Designing a minibinder against a Paenibacillus DUF7674 protein

A tyrosine stands out from a helix at this site on the DUF7674 family protein from Paenibacillus, offering both an aromatic face and a hydroxyl group. The starting design against it was a helical minibinder of 74 residues. All structures and binding effects described here were computed, and none was measured.

Target sequence: MPEIIKLLSENRNNKLLESIFDYFEEVSNCKDDHLINSIFSVAVLEILGNDEKILRAAQEYMGPKTMQLQLEADRGLGRIR

Starting binder: MSEIEKVKKEVEEKAKELKKKAKTERGKEMVDFLYGLVIYLLEKHGVEDIDEVLDVAESMLKSFKKKGYIKLNN

This is the structural model for those sequences.
């Protein structure tokens, strides 16, 4: 995640970020609750939610389902009312 | 074999080794998640961006090891 966070903070290589978040949206639309709740949320969503500035930058690339899951993960961690 | 296909093959072999060494099913699933991302990016970006894709992969792998999501047999 440090490299993704670095790209987001520098707003560089927008095409790579687009592809990364396209993959995340495909995962988000998967009908596998275990993948989403145990793998994707932990590996990506919790980390992106650690810093509000990084999260706002990431939201520029998120698809609608990834956005929904991000909000749910952040609420589960007590980060967003 | 093209350069991109050679890199995809190397990534596949690394993923197989990491899965063999992973102590938990969660660790194996984390490797599969990362593998899927890397292959997807290599297919989308081709030769020009290989180094950047591999930097993302290495960064995520280090993060997973540091957080304990992937624990390897020694």
């Amino acid at each position: 995640m440090p490299e993704i966070i670095k790209l987001l903070s520098e707003n560089r290589n927008n095409k790579l970020l687009e592809s990364i978040f396209d993959y995340f949206e495909e995962v988000s639309n998967c009908k596998d609750d275990h993948l989403i709740n145990s793998i994707f949320s932990v590996a990506v969503l919790e980390i992106l939610g650690n810093d509000e500035k990084i999260l706002r930058a990431a939201q520029e690339y998120m698809g609608p389902k990834t956005m929904q899951l991000q909000l749910e993960a952040d609420r589960g961690l007590g980060r967003i009312r | 074999m093209s350069e991109i296909e050679k890199v995809k093959k190397e990534v596949e072999e690394k993923a197989k080794e990491l899965k063999k060494k992973a102590k938990t099913e969660r660790g194996k699933e984390m490797v599969d998640f990362l593998y899927g991302l890397v292959i997807y990016l290599l297919e989308k970006h081709g030769v020009e961006d290989i180094d950047e894709v591999l930097d993302v992969a290495e960064s995520m792998l280090k993060s997973f090891k540091k957080k304990g999501y992937i624990k390897l047999n020694n």

That tyrosine, target Y23, met the binder's second helix, while the third helix lay against the target's N-terminus. Every mutation was made in the binder and judged against the parent sequence, meaning the best design so far.

When it came to H45N+K65I, predicted binding got better. In a binder loop, H45 had rested against target K15, L16 and S19, and asparagine kept only the hydrogen bond to S19. Position 65 made no steady contact before or after, so the contacts did not explain the gain. Both mutations entered the parent sequence.

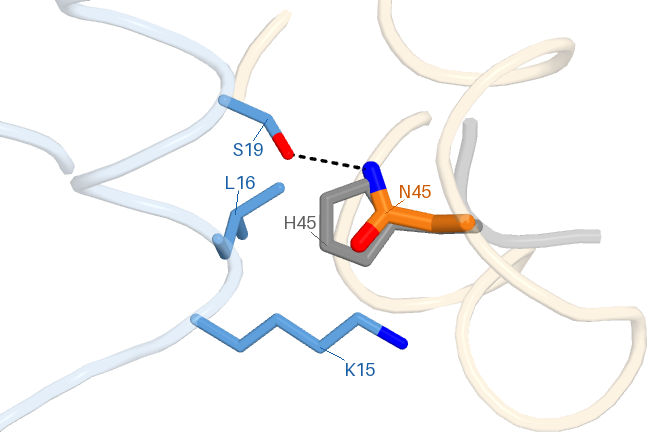
H45N beside target K15, L16 and S19, with the old side chain gray, the new one orange and target residues blue. The close-ups each come from a single predicted structure, whose polar contacts are dashed; some don't hold up in repeat predictions, and the text doesn't count them.

Predicted affinity following F33Y+F64G turned out far lower, and no reliable bound structure emerged. On the second helix, binder F33 had nestled among target V27, I39, F40 and V44; on the third, F64 had covered target A43. Adding a hydroxyl to a greasy pocket or removing the other ring could each have been responsible. The pair was dropped.

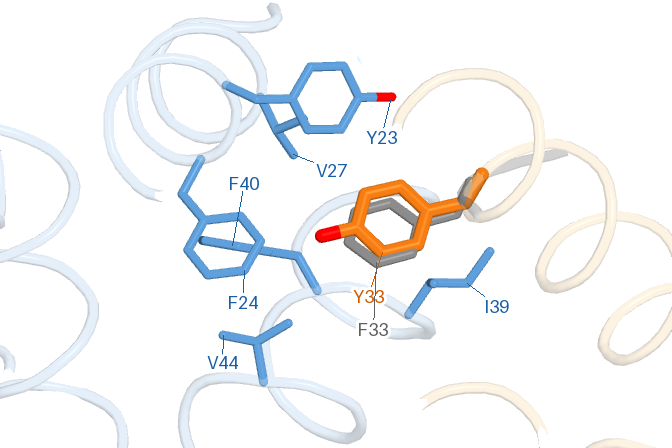
F33Y with target Y23, F24, V27, I39, F40 and V44.

Here is what R26K+L41K did: it lowered predicted affinity, and was discarded. Binder K26 settled against target I39, which arginine had only grazed. However, L41 had lain on target L16, S19 and I20, whereas lysine merely brushed S19. A charged side chain probably suited this largely hydrophobic patch poorly.

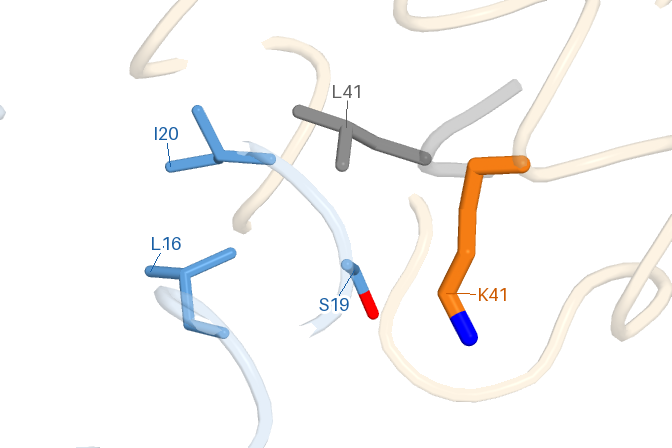
L41K with target L16, S19 and I20.

The Y40L+N45L variant's modelled grip was far looser than before. Binder Y40 had spanned target D22, Y23 and E26, but leucine reached only Y23. L45 exchanged the hydrogen bond to target S19 for contact with K15. This polar edge seemed ill suited to purely hydrocarbon side chains, and neither mutation was kept.

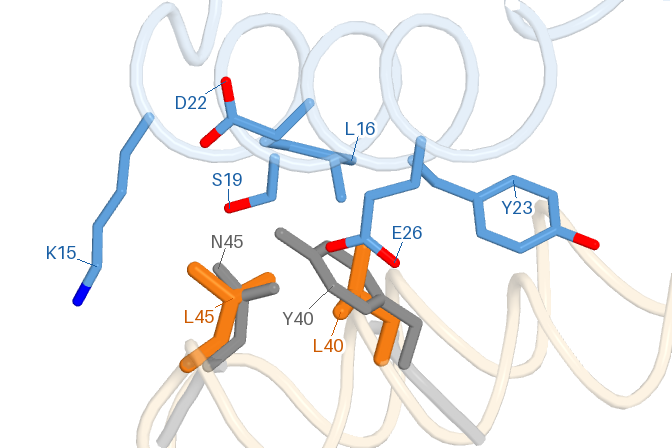
Y40L+N45L with target K15, L16, S19, D22, Y23 and E26.

With G36T+E52R, predicted binding got worse, so the parent sequence stood. Binder T36 pressed on target Y23, where glycine had left room, and binder L37 lost its backbone hydrogen bond to that tyrosine. On the third helix, R52 retained contact with target L16 and added N13, but approached the positive R12. Crowding or repulsion may have been the cost.

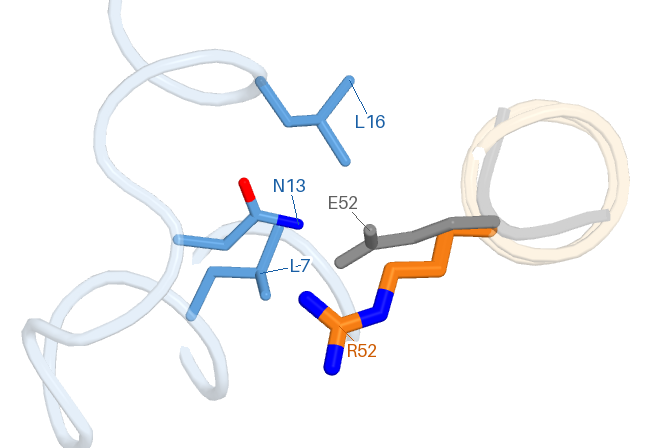
E52R with target L7, N13 and L16.

Computed affinity following R26D+F64W turned out higher. Replacing a barely engaged arginine, binder D26 hydrogen-bonded to target H34 and touched I39. W64 preserved the contact with target A43 and added a hydrogen bond to its backbone, which tryptophan's ring NH can donate and phenylalanine cannot. Either new bond could have helped, and both mutations were carried forward.

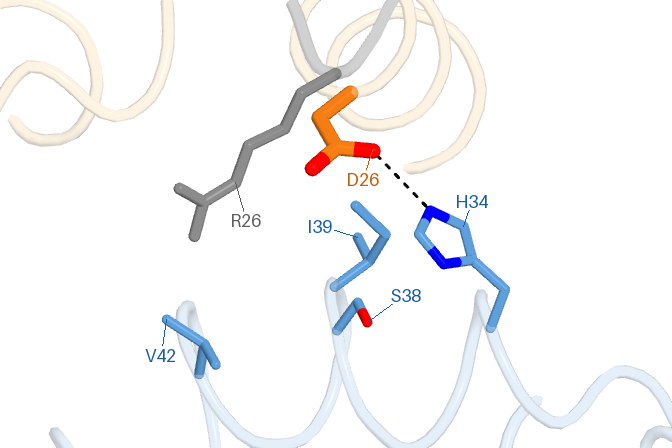
R26D with target H34, S38, I39 and V42.

E29D+V56A lowered this binder's predicted affinity and was set aside. Binder D29 preserved glutamate's contacts with target H34 and I39. V56, however, had reached target E3, I4 and I20, and alanine reached only E3. Lost hydrophobic bulk was the likelier cause.

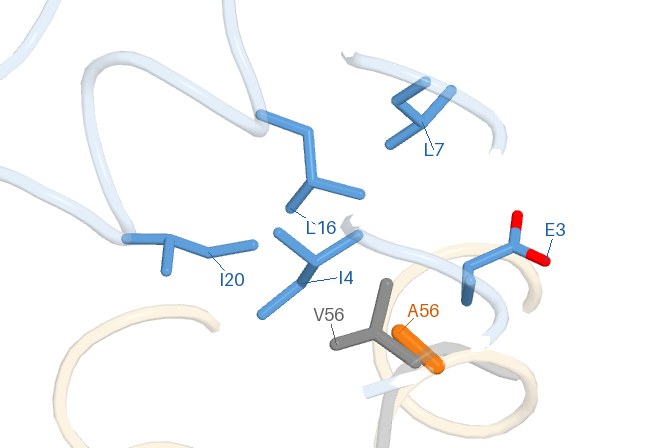
V56A with target E3, I4, L7, L16 and I20.

The F33I+V53T variant's grip was predicted to be far looser, and it was not kept. Binder I33 retained a backbone hydrogen bond to target Y23, but gave up phenylalanine's packing against Y23, F24, V27, I39, F40 and V44 and leaned on L35 instead. Position 53 hardly met target L16 either way. Isoleucine, though hydrophobic, apparently could not fill the ring's place.

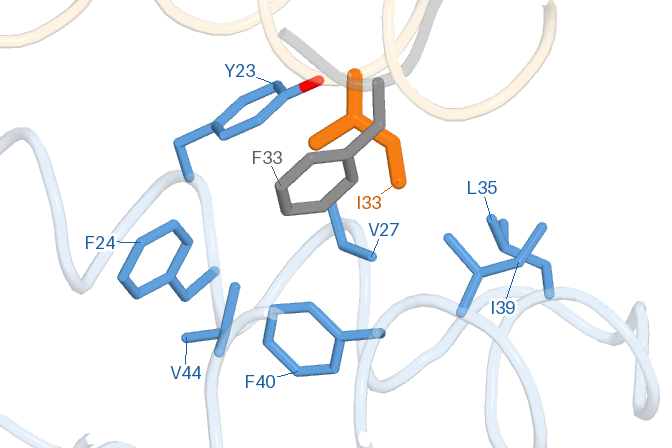
F33I with target Y23, F24, V27, L35, I39, F40 and V44.

As for E52L+V53I, predicted binding stayed about where it was, as did the parent sequence. Binder L52 removed a like-charge encounter with target E3 and added L7 and N13 to its contact with L16, while I53 closed in on L16. Binder V56 lost target I20, perhaps offsetting these gains.

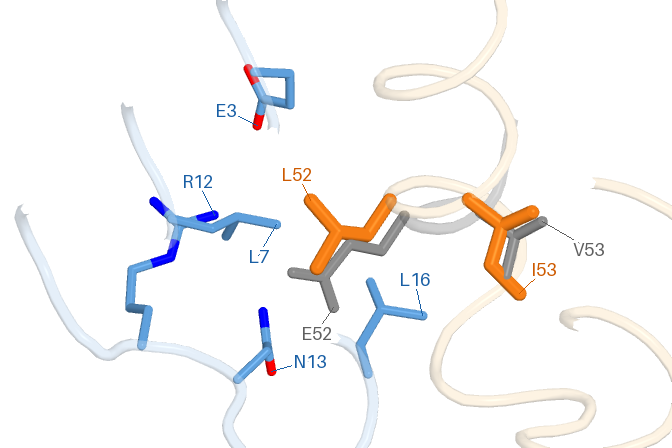
E52L+V53I with target E3, L7, R12, N13 and L16.

Modelled affinity following F33K+L37F turned out far lower, and the design was dropped. Binder K33 left the hydrophobic pocket for a salt bridge with target D33 and contact with I36, and binder E29 lost its hold on target H34 and I39. F37 added target F24 to leucine's contacts with I20 and Y23. The salt bridge seemed a poor exchange for a filled pocket.

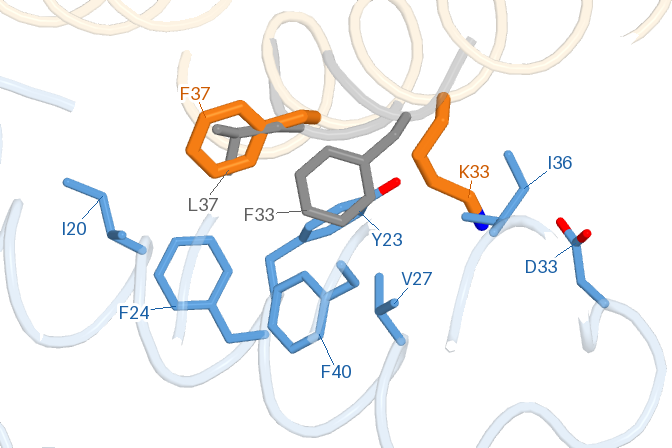
F33K+L37F with target I20, Y23, F24, V27, D33, I36 and F40.

Here is what L37F+Y69F did: it left predicted affinity essentially unchanged, and was not adopted. Binder F37 again reached target F24, which pointed to F33K as the cause of the previous loss. In the binder's tail, F69 covered target V42 and A43 as tyrosine had, suggesting that the hydroxyl was dispensable.

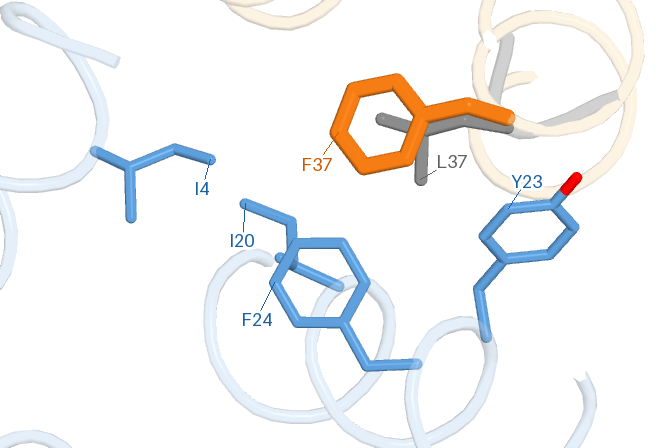
L37F with target I4, I20, Y23 and F24.

The F33Y+Y40W variant's computed grip was much looser than before, so the parent sequence remained. Binder Y33 lost the ring's packing, keeping just the backbone hydrogen bond to target Y23. W40 stayed on target D22 and Y23, reached E26 and hydrogen-bonded to the backbone of S19. Suspicion fell on position 33, where the pocket apparently could not accommodate a hydroxyl.

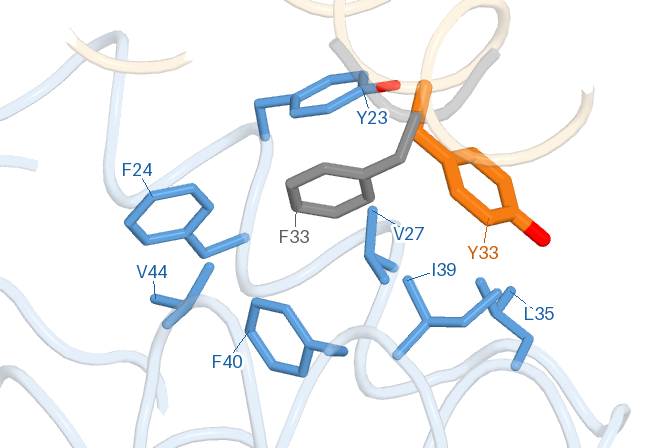
F33Y with target Y23, F24, V27, L35, I39, F40 and V44.

When it came to D26V+M60R, predicted binding got far worse, with no trustworthy placement of the binder. Valine could not supply binder D26's hydrogen bond to target H34, and arginine put a charge where M60 had lain against the hydrophobic target M1 and I4. Either might explain the loss, and both were discarded.

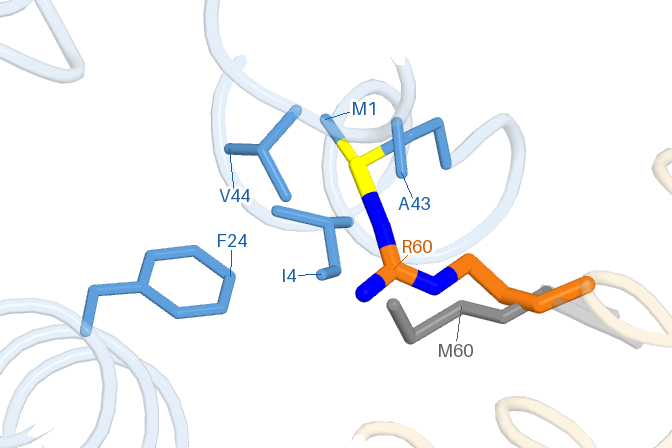
M60R with target M1, I4, F24, A43 and V44.

Predicted affinity following D55K+V56I turned out higher. Binder D55 had scarcely touched target E3, whereas lysine formed a salt bridge with it, despite lying near target K6. The larger I56 kept target E3 and I4 and traded I20 for L16. Complementary charge and fuller packing may both have contributed, and the pair joined the parent sequence.

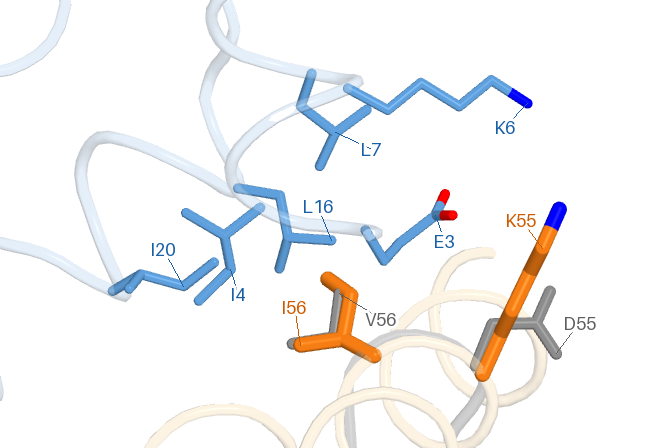
D55K+V56I with target E3, I4, K6, L7, L16 and I20.

E52T+Y69K lowered the binder's expected affinity and was not retained. Binder T52 kept target L16 and avoided the like charge of E3, but K69 lost tyrosine's contacts with target V42 and A43. Since phenylalanine had been tolerated there, uncovering this hydrophobic patch was the more plausible cause.

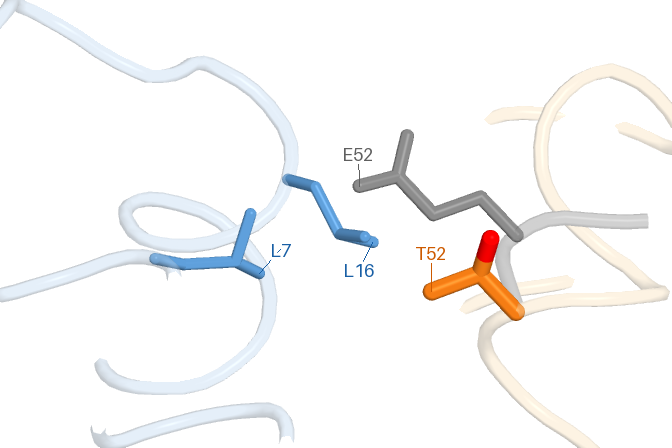
E52T with target L7 and L16.

The Y40H+S63D variant's predicted grip was scarcely tighter or looser than before, and the parent sequence stayed. Binder H40 lost target D22 but remained on S19 and Y23, adding a hydrogen bond to the S19 backbone. D63 touched target P2 as serine had. A smaller polar ring apparently sufficed at position 40.

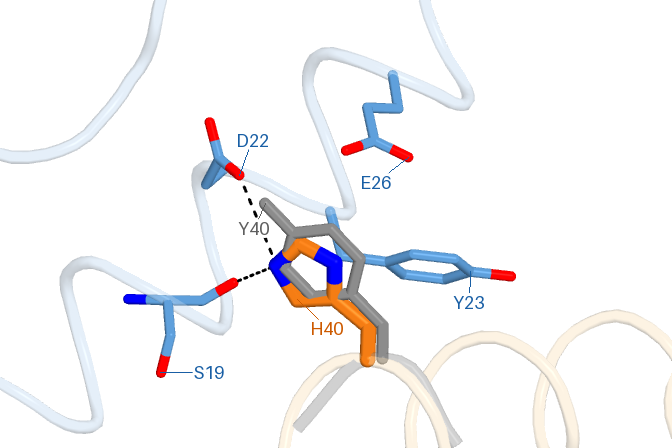
Y40H with target S19, D22, Y23 and E26.

The best design overall carried R26D+H45N+D55K+V56I+F64W+K65I. It had a confidently modelled interface and was predicted to bind far better than the start.

Final binder: MSEIEKVKKEVEEKAKELKKKAKTEDGKEMVDFLYGLVIYLLEKNGVEDIDEVLKIAESMLKSWIKKGYIKLNN

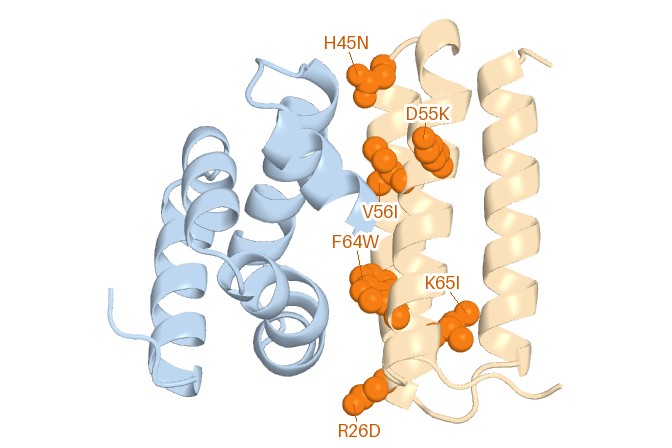
The final complex, with the target pale blue, the binder pale orange and side chains differing from the start as orange spheres.

Because mutations came in pairs, preferences at single positions remained inferences. Above all, the predictions favored phenylalanine at binder position 33, in the pocket formed by target Y23, F24, V27, I39, F40 and V44; every design with tyrosine, isoleucine or lysine there fared far worse. Around it they favored hydrophobic binder residues: leucine or phenylalanine at 37, leucine at 41 against target L16 and I20, isoleucine at 56 and methionine at 60 against target I4, and an aromatic ring at 69 over target V42 and A43.

At the edges, the predictions favored acidic binder residues at 26 and 29 for target H34, tyrosine or histidine at 40 beside target Y23, asparagine at 45 for target S19, lysine at 55 for target E3, and tryptophan at 64 for the backbone of target A43. They argued against placing positive charges on the hydrophobic patches, shrinking binder positions 56 or 64, and making the polar edge greasy.